The target is a C-type lectin domain-containing protein from Percomorphaceae.

Target sequence: MASSLYFVVLLCLTGGLWTGANAQGKDQSVNPDEDGDCCVSCPPGWTQFENNCYIFYFSAKDWADAEVACIAVGGNLAPVHNKEQLTFIEEMIKRSTGSEVPSWLGGHDAVKEGVWLWSDGSKFDYKFWSAGEPSNGGGAENCMVNAFSGKANDLNCQNKKSYVCGKSLY

Starting minibinder sequence: QLMTLQEKVLKKYREFKKEFEEIKKRENSDNFSEELEEFMRQVEDVFEDLRDLAKDKGEEDIADMAENALEIFQDFIEEILNDQ

Modelled complex:
């Protein structure tokens, strides 16, 4: 009686393991725009930028409800790790709405004031605060909102805002 | 070409945003307050109707979009009026 463990190998459980040897140069030989499989394109309605997928929701939610909504569609409130990601997010919102709609991102310091974290657990390694931000209005402004022009503000997490979800392709 | 209800909400938001920016250019006019009140009445009429239509169709996410558009313009107007 033969073992049937082949499903584990065929699943896209770790995104990048569905192709042979994994030298970084060889990962780049798998072009998601040509003849991809289940791990090479963003879900319908999401827009790809580099190795990430983003979607903008115009409906208003407080930060926690927005995070739960992003999780329900397979992502998190979007982290931002460089200027190019931020520029893409800003352009996506402007394409959708024709305006600079303030939107929740995944940043918060609700666990410990002054210690900023991304809700997806990735490293908080890029700062783009507006001048004088985060203001820390008495410890009440613990969530990150996109302020456009390459900037972010902190805001009370109970405010209802539009929001951006993000996820990795892998 | 048939436009979805979601597309209608976003289209109306963009149209009103452009109109609002034109009204703001006239903030020093004698009739600015009256323009602003009429603008807000139009915004309310349109987005309340779109919200109610979305609710009637069971499209609660689209109703939330219409409500958000309304609240955004209410905030814009409130900021101007509180600057008195």
């Amino acid at each position: 009686m033969a073992s049937s463990l082949y499903f584990v190998v065929l699943l896209c459980l770790t995104g990048g393991l569905w192709t042979g040897a994994n030298a970084q140069g060889k990962d780049q030989s798998v072009n998601p725009d040509e003849d991809g499989d289940c791990c090479v394109s963003c879900p319908p309605g999401w827009t790809q930028f580099e190795n990430n997928c983003y979607i903008f929701y115009f409906s208003a939610k407080d930060w926690a409800d927005a995070e739960v909504a992003c999780i329900a569609v397979g992502g998190n409130l979007a982290p931002v790790h460089n200027k190019e990601q931020l520029t893409f997010i800003e352009e996506m919102i402007k394409r959708s709405t024709g305006s600079e709609v303030p939107s929740w991102l995944g940043g918060h310091d609700a666990v410990k004031e002054g210690v900023w974290l991304w809700s997806d657990g990735s490293k908080f390694d890029y700062k783009f605060w507006s001048a004088g931000e985060p203001s820390n209005g008495g410890g009440a402004e613990n969530c990150m909102v996109n302020a456009f022009s390459g900037k972010a503000n902190d805001l009370n997490c109970q405010n209802k805002k539009s929001y951006v979800c993000g996820k990795s392709l892998y | 070409q048939l436009m979805t209800l979601q597309e209608k909400v976003l289209k109306k938001y963009r149209e009103f945003k452009k109109e609002f920016e034109e009204i703001k250019k006239r903030e020093n006019s004698d009739n600015f307050s009256e323009e602003l009140e009429e603008f807000m009445r139009q915004v309310e009429d349109v987005f309340e109707d779109l919200r109610d239509l979305a609710k009637d169709k069971g499209e609660e996410d689209i109703a939330d979009m219409a409500e958000n558009a309304l609240e955004i313009f209410q905030d814009f107007i409130e900021e101007i009026l509180n600057d008195q």

Every structure and binding outcome described here is a computational prediction rather than a measurement.

Trial 1 makes two mutations in the binder, L10A and N68Y. L10, on helix 1, rests against the target's F58. N68, on helix 3, touches the target's S59 and A60 and hydrogen-bonds to S162 and the backbone of F58. The variant scores far below the starting design, which remains the working design. No reliable placement on the target emerges. Alanine may be too short to cover F58, but the two mutations cannot be separated here.

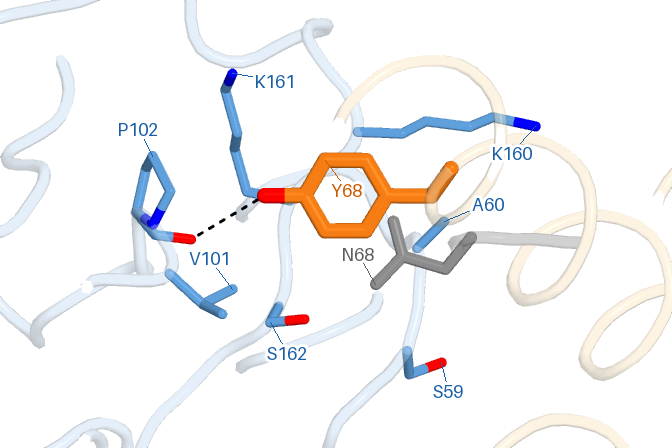
N68Y near the target's S59, A60 and S162, with the old side chain in gray, the new one in orange and target residues in blue. Each close-up shows one of several predicted models, with close polar atoms joined by dashes; the text counts only contacts that most of the models share.

Trial 2 tries N68H alone, replacing the same hydrogen-bonding asparagine. It scores about level with the working design and is not kept. Histidine lies against the target's F58, S59, A60 and K161 and bonds to S162 and its backbone. The bond to the F58 backbone is gone, so the new contacts may only offset the loss.

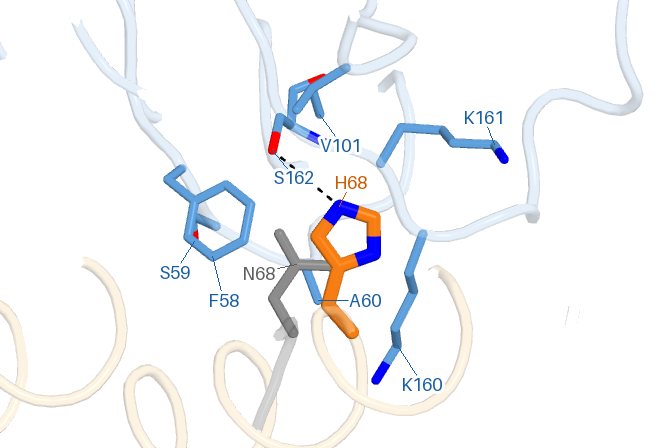
N68H with the target's F58, S59, A60, K161 and S162.

Trial 3 pairs Y13I with N68F. The binder's Y13, on helix 1, touches the target's F58 and T97 and hydrogen-bonds to S99, while N68 bonds to F58 and S162. The result is a large predicted loss, with no dependable model of the complex. Neither new side chain can form hydrogen bonds, and isoleucine also lacks tyrosine's reach, so either mutation could be responsible.

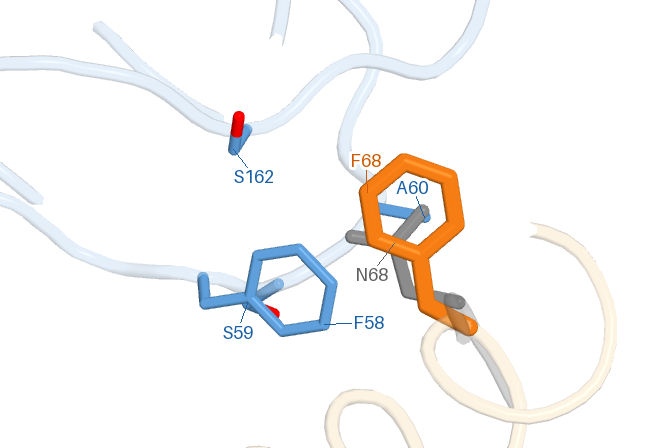
N68F with the target's F58, S59, A60 and S162.

Trial 4 combines K17L and A69Y. The binder's K17, on helix 1, lies against the target's S99, and A69, on helix 3, meets F58. This variant is expected to be a much weaker binder, and its position on the target is uncertain. Tyrosine may crowd F58 where a methyl group fits, and leucine may suit the polar loop around S99 poorly.

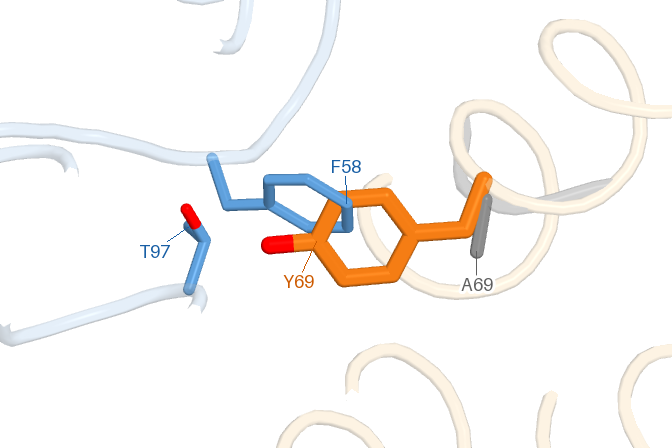
A69Y beside the target's F58 and T97, with the variant laid onto the earlier design's pose.

Trial 5 introduces M65I on helix 3, where methionine contacts the target's F58 and S59. It scores below the working design and yields no trustworthy binding geometry. Isoleucine is also hydrophobic, so shape is the likelier problem: a branched side chain may not settle against F58 as flexible methionine does.

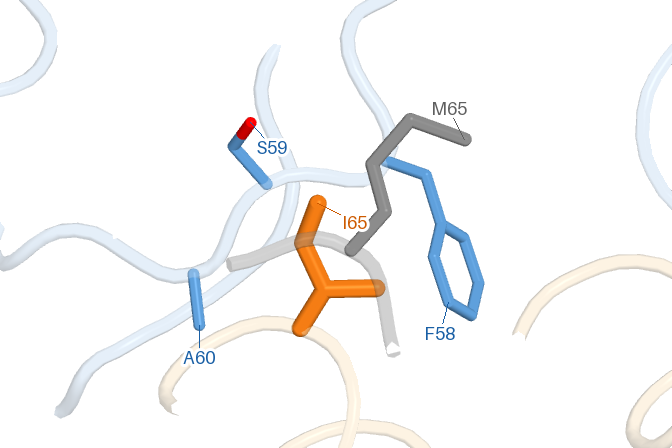
M65I with the target's F58, S59 and A60.

Trial 6 brings together N68Y and F76M. N68 still sits by the target's F58, S59, A60 and S162, while the binder's F76, further along helix 3, has no consistent contact with the target. The pair gives a predicted gain and becomes the working design. Y68 spreads across the target's F58, S59, A60, K161 and S162 and bonds to the S162 backbone, while M76 stays off the interface. The broad ring plausibly helps by spanning neighboring loops, though an indirect effect of F76M is possible. In hindsight, L10A is the likelier cause of the loss in trial 1.

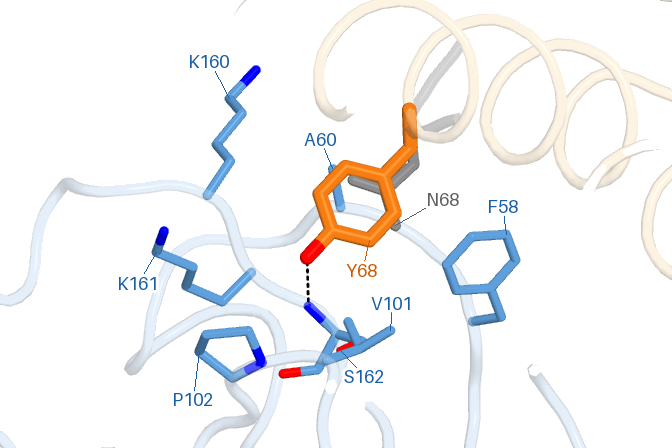
N68Y with the target's F58, A60, K161 and S162.

Trial 7 tests M65L, at a methionine that now touches only the target's F58. The variant scores far below the working design. Leucine contacts F58 and S59, but the interface shifts around it. The binder's D64 gains a salt bridge to the target's K160, and Y68 reaches V101 and bonds to the P102 backbone. Meanwhile, the binder's Y68 and A69 both leave F58, and its R14 loses the target's G98. As with isoleucine, branching may disturb the fit around F58, although the contacts alone do not explain so large a drop.

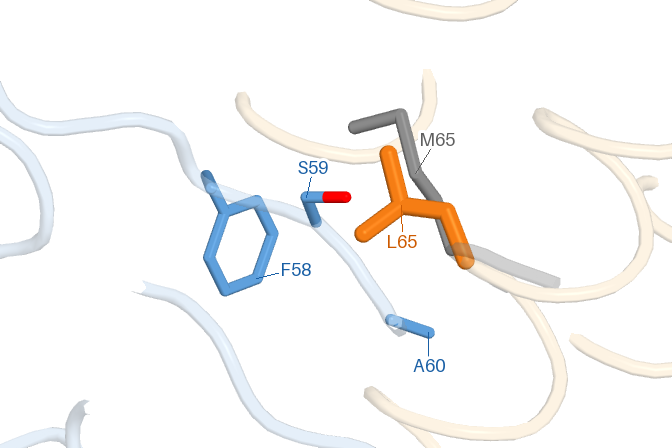
M65L with the target's F58, S59 and A60, with the old binder laid onto the new pose.

Trial 8 changes helix 1 with L10F and K17S. The leucine touches the target's F58 and the lysine touches S99. The variant is expected to be a stronger binder, and both mutations are carried forward. F10 reaches the target's T97 as well as F58, while S17 bonds to the T97 backbone and sits against G98. Elsewhere, the binder's D64 pairs with K160, its Y68 bonds to the P102 backbone but leaves F58 and S59, and its R14 loses G98. A larger ring may cover more surface, and a small polar residue may let the loop come close, but neither mutation can be credited alone.

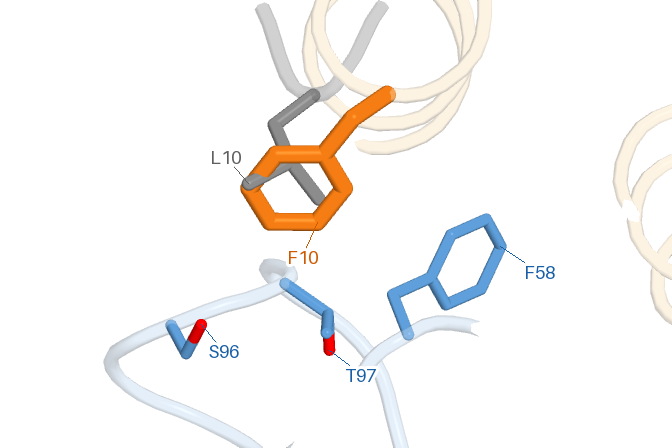
L10F with the target's F58, S96 and T97.

Trial 9 makes the single mutation Y68W. The tyrosine contacts the target's A60, K161 and S162 and hydrogen-bonds to the P102 backbone. The predicted gain is large, and this becomes the working design. Tryptophan touches the target's F58, A60, V101, P102 and K161 and bonds to S162. Its fused rings probably fill the space between these loops more completely, covering nonpolar surface while still offering a hydrogen-bond donor.

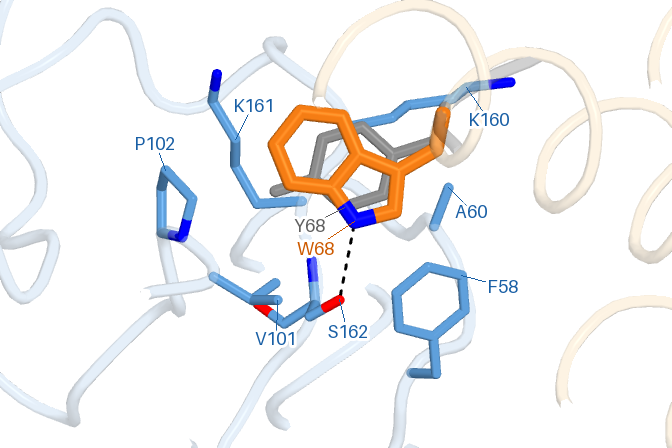
Y68W with the target's F58, A60, V101, P102, K161 and S162.

Trial 10 turns to Y13H. The binder's tyrosine now contacts the target's F58, T97 and V101 and bonds to S99. This variant scores far below the working design and cannot be placed with confidence. Histidine is aromatic and can hydrogen-bond, but it is shorter and more polar, so it may be unable to cover the nonpolar patch and reach S99 at once.

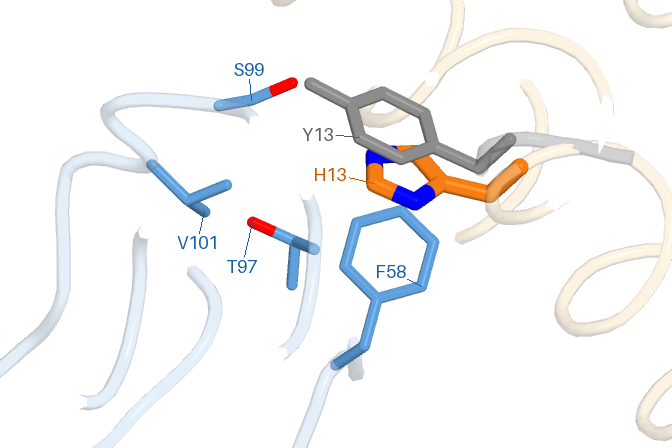
Y13H with the target's F58, T97, S99 and V101.

Trial 11 combines W68Y with I80A. W68 spans the target's F58, A60, V101, P102 and K161 and bonds to S162, whereas the binder's I80, late in helix 3, makes no lasting target contact. The outcome is a predicted loss. Y68 returns to its earlier contacts, without F58 or V101, and the binder's I72 also loses F58. A80 remains off the interface. Given trial 9, removing tryptophan probably explains the decline, and the effect of I80A is unknown.

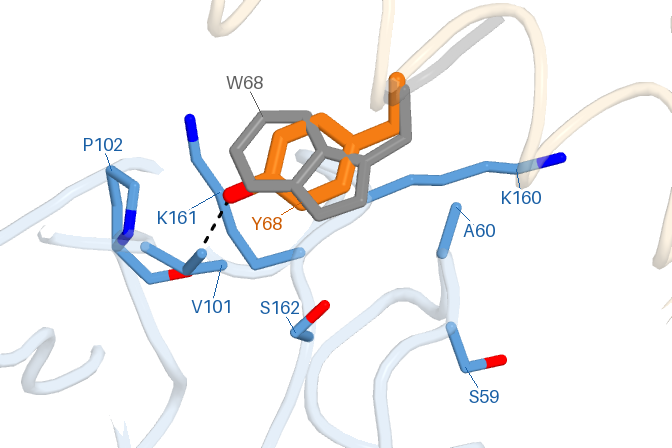
W68Y with the target's A60, V101, P102, K161 and S162.

Trial 12 makes I72T on helix 3, where isoleucine lies against the target's F58 and V101. A much weaker binder is expected, and no convincing bound arrangement is found. Threonine keeps the branched shape but is smaller and carries a hydroxyl, which likely suits these two hydrophobic neighbors poorly.

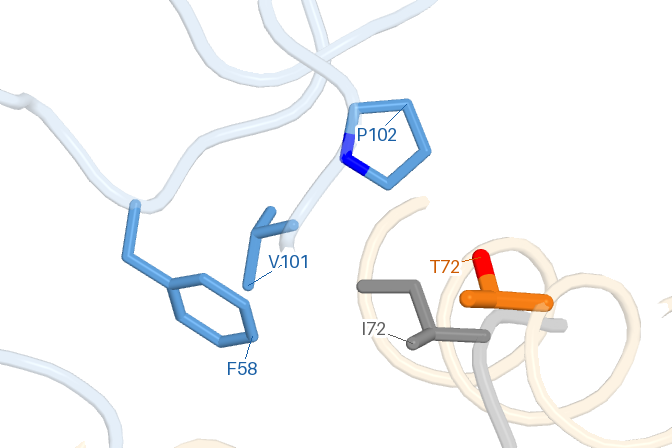
I72T with the target's F58, V101 and P102.

Trial 13 pairs R14D with E71T. The binder's R14, on helix 1, bonds to the backbone of the target's R95 and S96 and touches T97. Its E71, on helix 3, only grazes the target's K161. The variant scores far below the working design, with its placement unresolved. Arginine can donate hydrogen bonds to backbone carbonyls at the end of a target helix, which short, negative aspartate cannot. That makes R14D the likelier cause, although it is not tested alone.

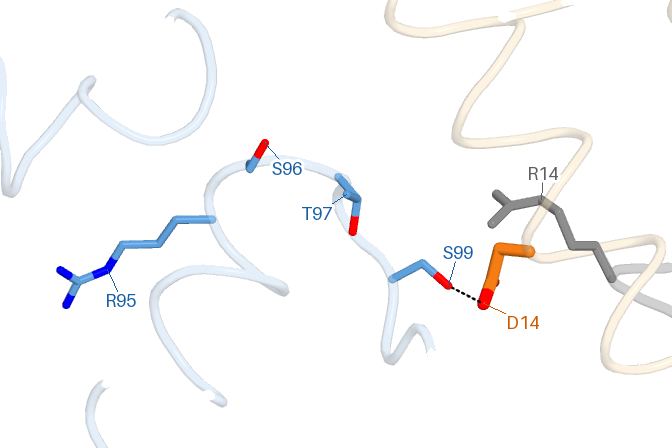
R14D with the target's R95, S96, T97 and S99.

Trial 14 tries S17K and D64V. The binder's S17 bonds to the target's T97 backbone and touches G98, and its D64, on helix 3, forms the salt bridge with K160. A large predicted loss follows, and the model of the complex is unreliable. Valine cannot pair with a charge, and lysine gives up serine's compact fit. Earlier designs tolerate K17, so its return may not be the whole explanation.

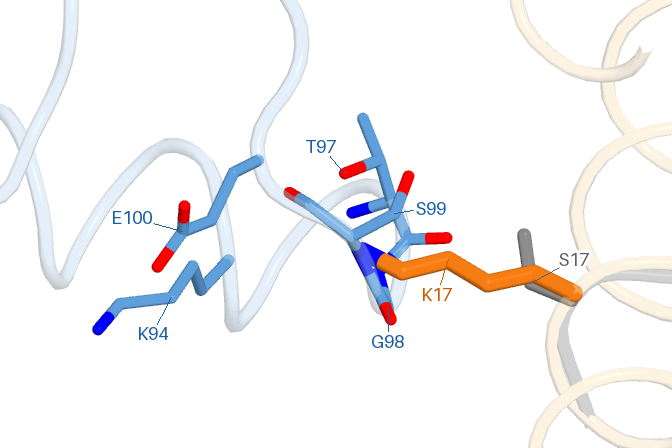
S17K near the target's T97, G98 and S99, with the variant laid onto the earlier design's pose.

Trial 15 combines S17T and E71N, altering the serine beside the target's T97 and G98 and the glutamate that brushes K161. It is expected to be a much weaker binder, and no clear docking position emerges. Threonine's extra methyl may crowd the loop, or the negative charge near K161 may matter more than its light contact suggests. Both trials that change E71 also change another position, so the cause stays open.

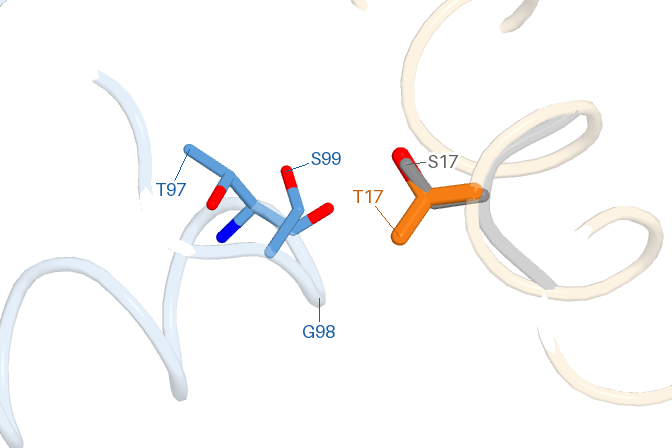
S17T near the target's T97, G98 and S99, with the variant laid onto the earlier design's pose.

Trial 16 makes Y13L and W68F. The binder's Y13 touches the target's F58, T97 and V101 and bonds to S99, while W68 reaches from F58 and A60 to V101, P102 and K161 and bonds to S162. The pair scores far below the working design. L13 keeps only F58 and T97. F68 touches F58, S59, A60, K161 and S162, but misses V101 and P102 and forms no hydrogen bond. The binder's F10 also loses T97, its I72 loses V101 and its D64 salt bridge breaks, while its R14 gains contact with S96. Smaller, purely nonpolar side chains seem to leave V101 uncovered and the polar groups unpartnered, though their separate effects are unknown.

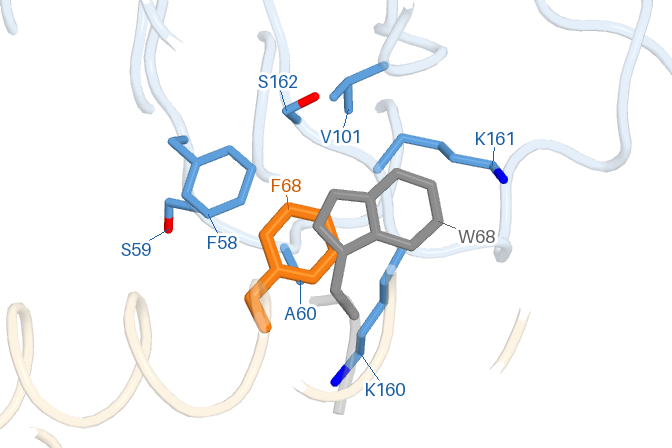
W68F with the target's F58, S59, A60, V101, K161 and S162.

The best design overall comes from trial 9. It carries L10F, K17S, N68W and F76M, scores far above the start and has a confidently predicted interface.

Final sequence: QLMTLQEKVFKKYREFSKEFEEIKKRENSDNFSEELEEFMRQVEDVFEDLRDLAKDKGEEDIADMAEWALEIFQDMIEEILNDQ

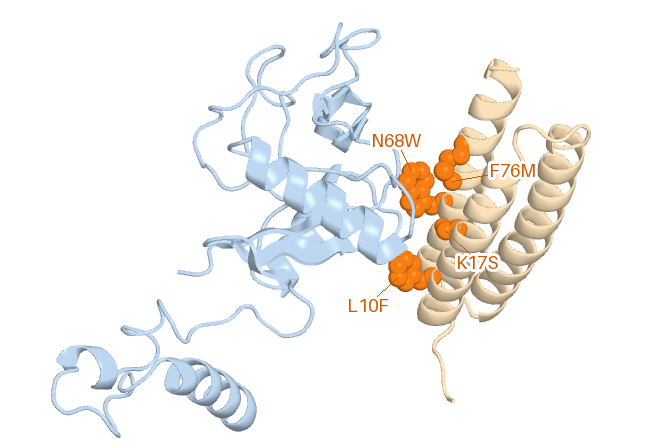
The whole final complex, with the target in pale blue, the binder in pale orange and side chains that differ from the start as orange spheres.

The predictions favor a binder that surrounds the target's F58 with closely fitted hydrophobic side chains from helices 1 and 3 and extends that cover to V101. The clearest preferences are tryptophan at binder position 68, bridging the target's loops and bonding to S162; tyrosine at 13, combining a ring with a bond to S99; unbranched methionine at 65; and hydrophobic isoleucine at 72.

With less certainty, since they are only changed in pairs, the predictions also favor phenylalanine at 10, alanine at 69, arginine at 14 and serine at 17 to bond to the target's R95–T97 backbone, and aspartate at 64 opposite K160. They argue against smaller side chains at 13 or in place of W68, branching at 65 and a small polar residue at 72. Bulk at 69, a negative charge at 14 and removal of E71 are also suspect.